The nanobody covers a patch on the double-stranded RNA-binding (DRBM) domain of ribonuclease 3 from Dehalococcoides mccartyi, where two helices lie beside a β-strand. Leucines and phenylalanines make part of this surface hydrophobic, while glutamines, an arginine and exposed backbone offer hydrogen bonds. All structures here are predictions, and every outcome is computed from them rather than measured.

Target sequence: DYKSRLQELIQAQLQLTPRYRITNFSGPEHNRLFIAEVYAEDRVFAEGSGRSKKEAETNAAKVALQQFEN

Starting nanobody: QVQLVETGGGLVQTGGSLRLSCKASGRAVILNPLGWFRQAPGKERDFVAKINYGGSSITYADSVKGRFTISRDNASNMVYLLMNNLKPEDTAVYYCAAFRPIYWLSTREDAVEYWGQGTQVTVSS

Here is the predicted structure of the unmutated complex.
Amino acid sequence: DYKSRLQELIQAQLQLTPRYRITNFSGPEHNRLFIAEVYAEDRVFAEGSGRSKKEAETNAAKVALQQFEN
Amino acid sequence: QVQLVETGGGLVQTGGSLRLSCKASGRAVILNPLGWFRQAPGKERDFVAKINYGGSSITYADSVKGRFTISRDNASNMVYLLMNNLKPEDTAVYYCAAFRPIYWLSTREDAVEYWGQGTQVTVSS
């Protein structure tokens, strides 16, 4: 949901497709926190965290939407 | 190519008003938070005001709250600073700034990705 909404916005405004990458993780092996960035070309829009890579990416998309939507 | 161009600076008397405008050009800056810093002679460049693309986050420096209003028009990618009740202390070069989107909540100078050339505002007594 958040990833799809962000893709629509970024494509409409910039004619680009957002991409995601894991930039860091921390914490003990059984309680790992992942940090993801969402970006297009070389421009990072937001980061998010989660207990899985998918959750971190979804939260990065959510943060990006918070700054771009009314 | 990203370009930020300020207009609206000038000389005004204490208590007066000015409206600064900044045109942000370039695809790479369309979604960036936009704002203003100012630098008085002999002083560091200080944060004034900032507004994100969506308009949901607006921040002012304490020294200008209640007197200055920031707004933006995303269709034209313009940002405005309406400065009311101007004081001699507001005399400075005012710089339009485009912040890195990832730092949309920051007011720090090092969060700025692009700067304008600046416009002089002089408030006389």

Numbering is sequential along each chain and follows no antibody scheme. Initially, CDR1 meets target L9, Q13, L14, R43 and F68, and CDR2 meets target Q13 and Q66 to F68. CDR3 spans the target strand from R43 to A46 and reaches Q66 and Q67. Each mutation is made in the nanobody, on the best design so far, called the working design.

## G54R in CDR2

G54R places a long, charged side chain on a glycine whose backbone hydrogen-bonds to that of target Q67. The predicted loss is large, and the mutant has no reliable binding pose. The close approach of the two backbones probably leaves little room for a side chain.

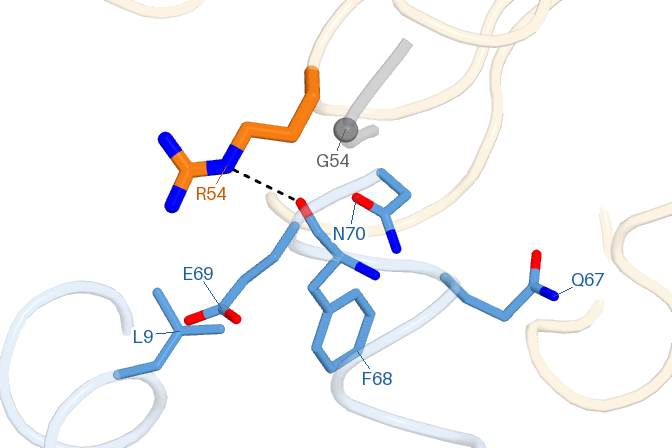
G54R near target Q67 and F68, with the old side chain in gray, the new one in orange and target residues in blue, as in all close-ups. In every panel, a dashed line is a polar contact in that particular model; the discussion ignores those that don't recur across predictions.

## S57T in CDR2

S57T adds a methyl group to a serine that has no consistent contact with the target. The mutant ranks better and becomes the working design. T57 forms a backbone-to-backbone hydrogen bond with target N70. Since that bond does not use the side chain, the branched threonine may help by favoring an extended local conformation.

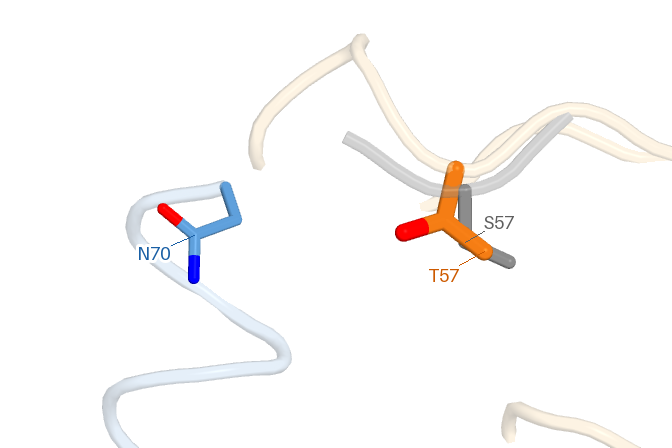
S57T beside target N70.

## W104L in CDR3

W104 rests against target Q66 and Q67, and W104L exchanges its rings for a smaller aliphatic group. The mutant ranks far worse and cannot be placed on the target with confidence. A broad, flat indole can cover two glutamine side chains, which leucine is probably too small to do.

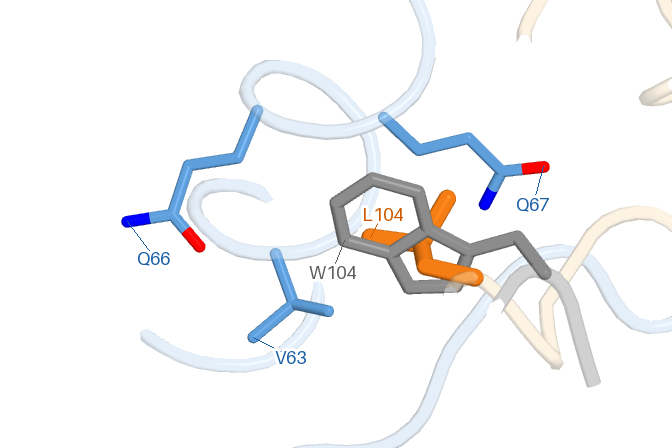
W104L laid onto the earlier design's pose, with target V63, Q66 and Q67.

## R27K in CDR1

R27K keeps the positive charge of a residue that lies against target L14 and hydrogen-bonds to its backbone. The result is a predicted gain, and K27 is carried forward alongside T57. The lysine hydrogen-bonds to target Q15, while its backbone bonds to target R43. Its slimmer tip may let the loop settle more comfortably at the end of the helix.

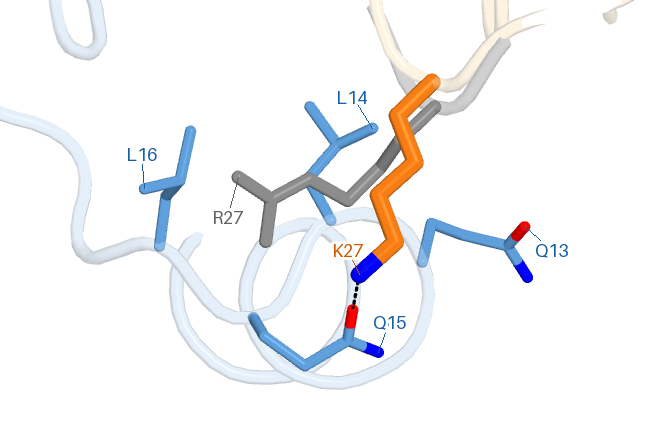
R27K with target Q13, L14, Q15 and L16.

## I30S in CDR1

I30 touches target L14 with its side chain and hydrogen-bonds to target R43 through its backbone. I30S makes it small and polar, at a large predicted loss. No dependable pose emerges, plausibly because serine cannot supply the hydrophobic cover that L14 receives from isoleucine.

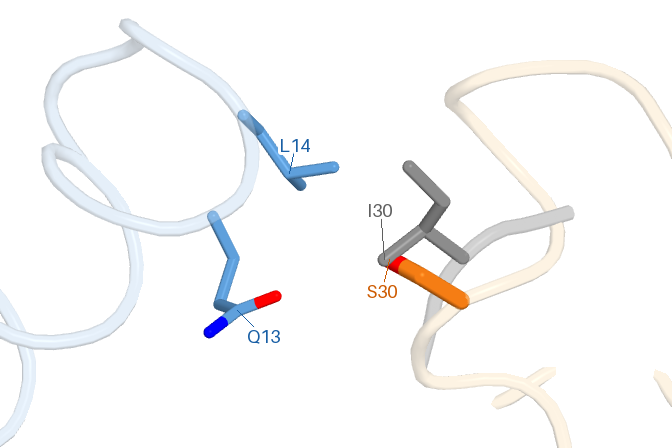
I30S laid onto the earlier design's pose, with target Q13 and L14.

## P101G in CDR3

P101G removes a ring that sits against target F45, at a position whose backbone hydrogen-bonds to target Q67. This mutant ranks far worse, and its placement is uncertain. Glycine offers no side chain to the phenylalanine and frees a backbone that proline restrains, so both packing and loop shape are likely to suffer.

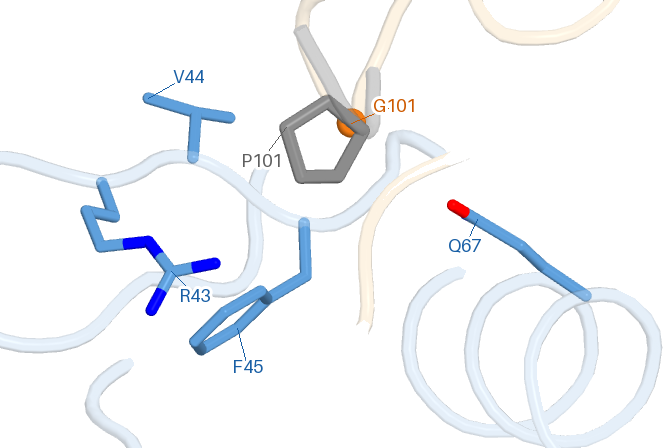
P101G laid onto the earlier design's pose, with target R43, V44, F45 and Q67.

## G54F in CDR2

G54F tests an uncharged aromatic group at the glycine that pairs with the backbone of target Q67. A large predicted loss follows, again without a credible pose. That arginine and phenylalanine fare alike points away from charge and toward lack of space, or a backbone conformation that suits glycine.

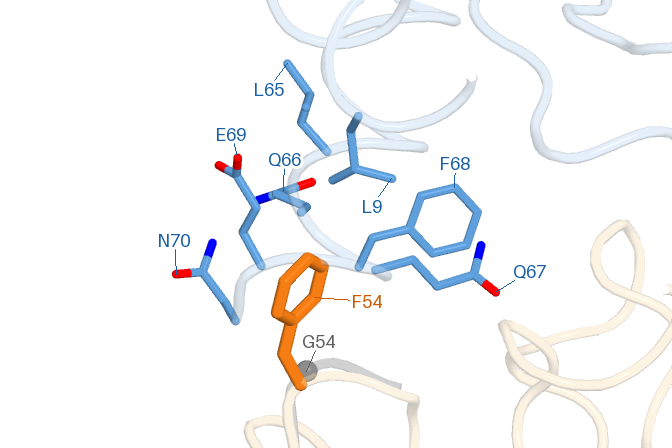
G54F laid onto the earlier design's pose, with target L9 and L65 to N70.

## N32S in CDR1

N32S shortens a polar side chain that hydrogen-bonds to target R43. It ranks better, so S32 joins K27 and T57 in the working design. Serine preserves the bond to R43, and nanobody K27 now also rests on target L16. The smaller residue may let CDR1 sit closer without giving up its polar partner.

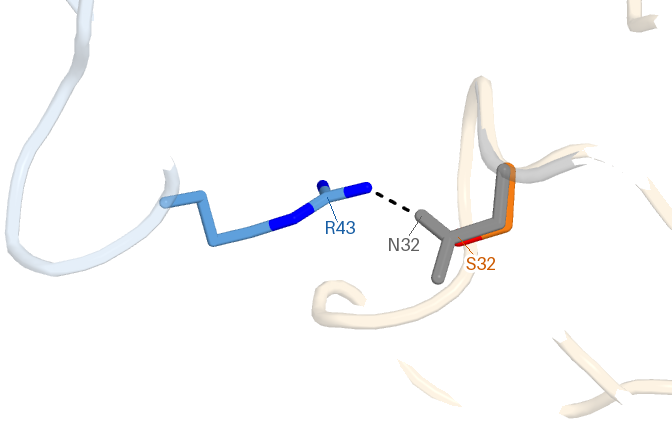
N32S beside target R43.

## Y53M in CDR2

Y53 hydrogen-bonds to target Q13 and leans on target F68, bridging the two helices. With Y53M, which substitutes a flexible hydrophobic chain, the design ranks far worse. The modelled complex is too uncertain to show new contacts, but methionine lacks both the ring and the hydroxyl, and either absence could matter.

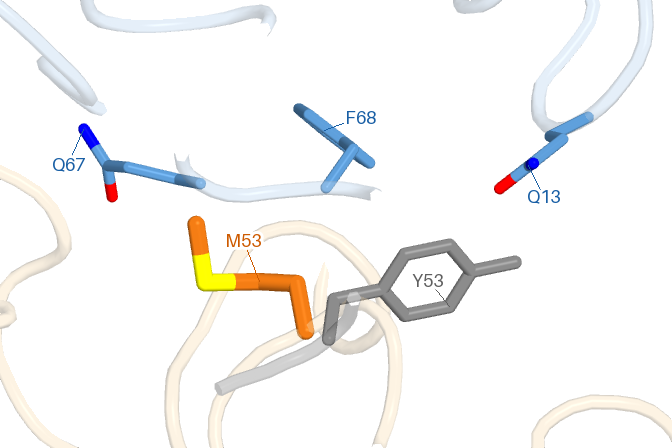
Y53M with target Q13, Q67 and F68.

## S56R in CDR2

In the working design, S56 lies against target N70 and hydrogen-bonds to its backbone. S56R leaves the ranking essentially unchanged and is not adopted. The arginine keeps the packing and backbone pairing with N70 and bonds to the backbone of target E69. Nanobody T57 picks up bonds to N70, having lost that contact since it was introduced, and G54 switches its backbone partner from target Q67 to F68. This edge of the interface seems able to trade one set of hydrogen bonds for another.

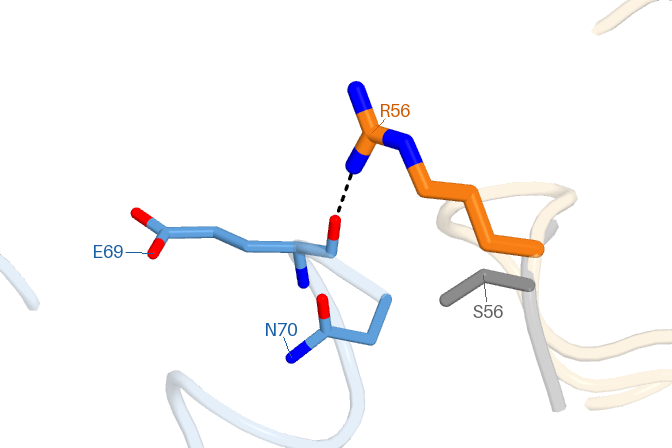
S56R with target E69 and N70.

## I30L in CDR1

I30L moves the branch point of the side chain that covers target L14. There is no appreciable predicted change, and I30 stays. Leucine retains both the L14 contact and the backbone bond to target R43, suggesting that an aliphatic group of this size is sufficient. Nanobody S56 loses its hydrogen bonds to target N70 at no evident cost.

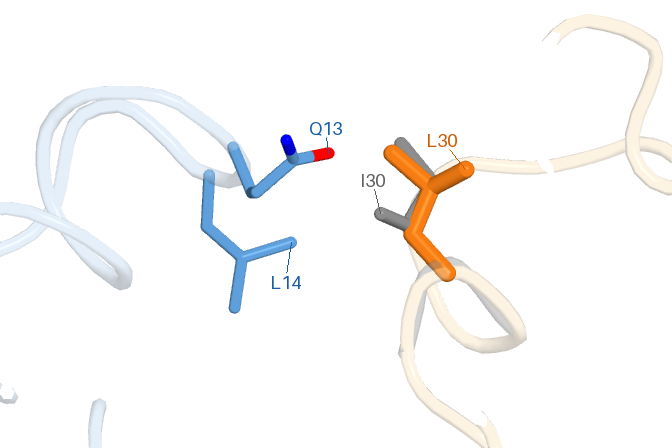
I30L with target Q13 and L14.

## I30F in CDR1

I30F presents a larger, aromatic side chain to target L14 in place of isoleucine. The mutant ranks far worse. Yet F30 still touches L14 and bonds to target R43 through its backbone, and nanobody T57 gains a backbone bond with target N70, so the contacts do not explain the loss. Taken with serine and leucine, the result suggests a preference for medium-sized aliphatic residues.

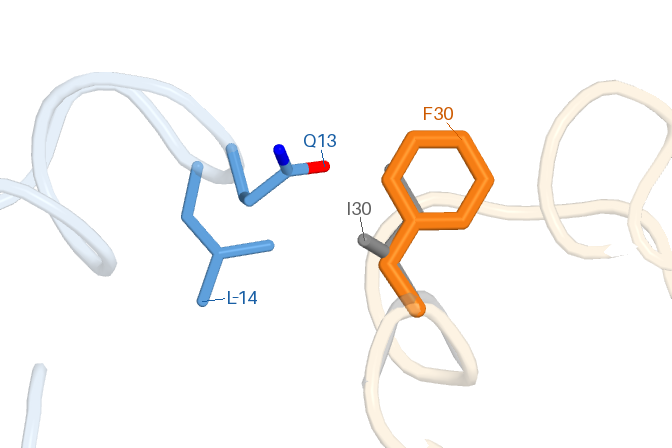
I30F with target Q13 and L14.

## L31V in CDR1

L31 nestles among target L9, Q13, L14 and F68, and L31V shortens it by one carbon. Modest as the mutation is, the predicted loss is large and no convincing pose remains. Valine branches next to the backbone and probably cannot reach far enough to fill this hydrophobic pocket between the helices.

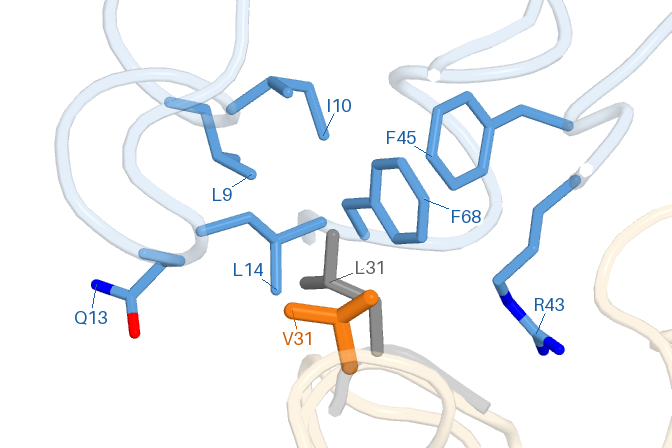
L31V with target L9, I10, Q13, L14, R43, F45 and F68.

## W104N in CDR3

W104N offers a small amide to target Q66 and Q67, the glutamines beneath the tryptophan. It ranks far below the working design. Asparagine still touches Q67 but no longer reaches Q66, and nanobody K27 loses contact with target L16. Because neither a smaller polar residue nor a smaller hydrophobic one substitutes, the breadth of the indole is probably what counts.

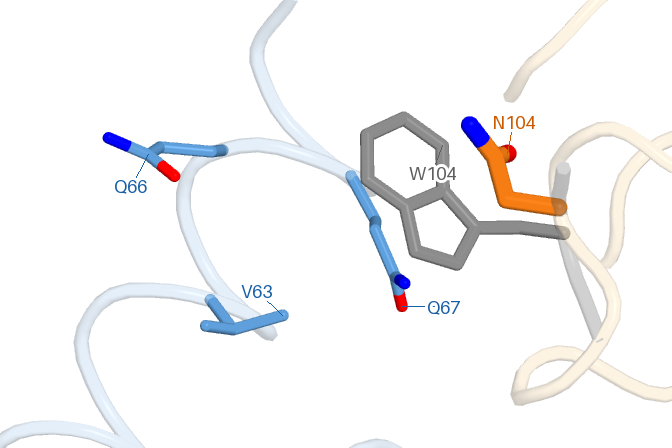
W104N with target V63, Q66 and Q67.

## I102V in CDR3

I102V trims a methyl group from a residue that contacts target V44 and A46 and, in the working design, pairs with the backbone of V44. The ranking holds steady, and I102 is retained. Valine makes all the same contacts. Both residues are β-branched and suit strand pairing, which may matter more here than the extra carbon.

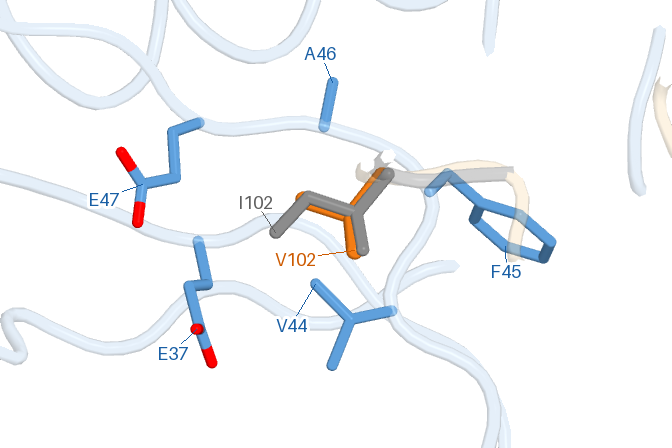
I102V with target E37 and V44 to E47.

## Y53L in CDR2

Y53L puts a branched aliphatic group where tyrosine bonds to target Q13 and meets target F68. The outcome is a large predicted loss, with no well-supported pose. As with methionine, hydrophobicity alone appears unable to replace the tyrosine.

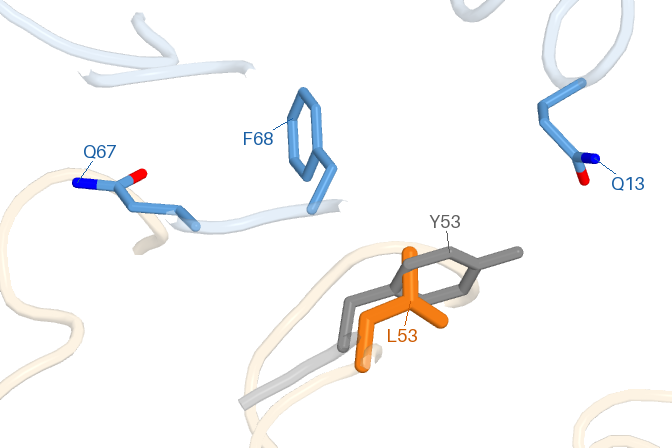
Y53L with target Q13, Q67 and F68.

## Y53F in CDR2

Y53F removes only the hydroxyl from the ring that contacts target Q13 and F68. The mutant ranks worse, though by less than the methionine and leucine mutants, and is set aside. F53 lies against both target residues but makes no hydrogen bond to Q13. Nanobody N52 and T57 gain bonds to the backbone of target N70, and G54 shifts from target Q67 to F68, without making up the difference. The series suggests that the ring supports the pose and the hydroxyl adds to it.

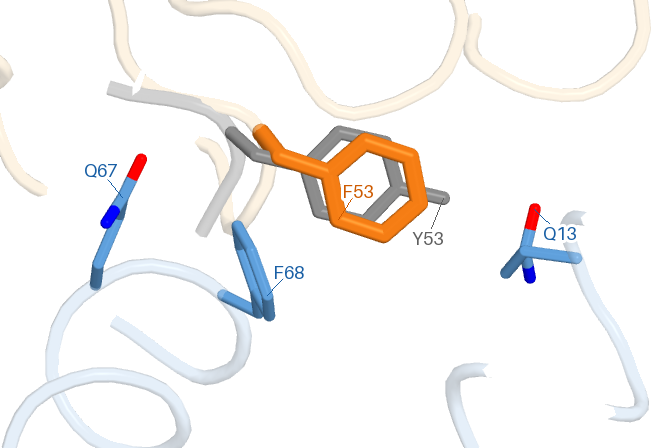
Y53F with target Q13, Q67 and F68.

## The resulting design

The best design overall carries R27K+N32S+S57T. It ranks far better than the starting nanobody, and its interface is predicted with confidence.

Final nanobody: QVQLVETGGGLVQTGGSLRLSCKASGKAVILSPLGWFRQAPGKERDFVAKINYGGSTITYADSVKGRFTISRDNASNMVYLLMNNLKPEDTAVYYCAAFRPIYWLSTREDAVEYWGQGTQVTVSS

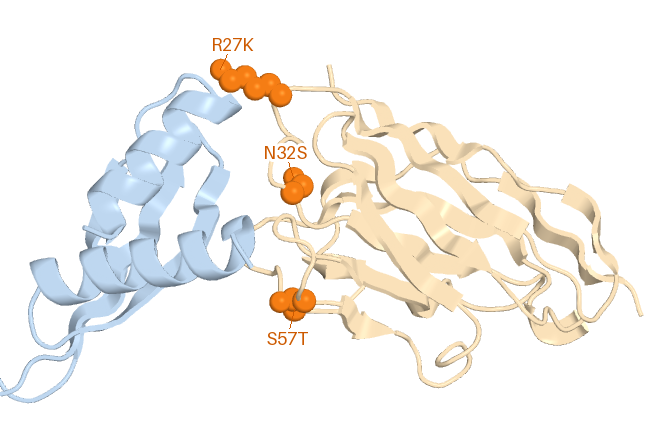
The whole final complex, with the target in pale blue, the nanobody in pale orange and side chains that differ from the start as orange spheres.

## What the target asks of a binder

The predictions favor a closely fitted hydrophobic center. Nanobody position 31 wants leucine for the pocket formed by target L9, Q13, L14 and F68, and position 30 wants isoleucine or leucine against target L14. Tyrosine at 53 serves both target F68 and Q13, while glycine at 54 allows the backbones to meet at target Q67. In CDR3, the preferred residues are proline at 101 against target F45, isoleucine or valine at 102 along the target strand, and tryptophan at 104 over target Q66 and Q67.

The predicted gains come from conservative mutations around this center: lysine at 27 near target L14 and L16, serine at 32 facing target R43, and threonine at 57 near the end of the target chain. Position 56 accepts serine or arginine, and the shifting bonds to target N70 are a poor guide to ranking. The predictions argue against bulk at 54, serine or phenylalanine at 30, smaller side chains at 31, 101 or 104, and removal of the ring or hydroxyl at 53.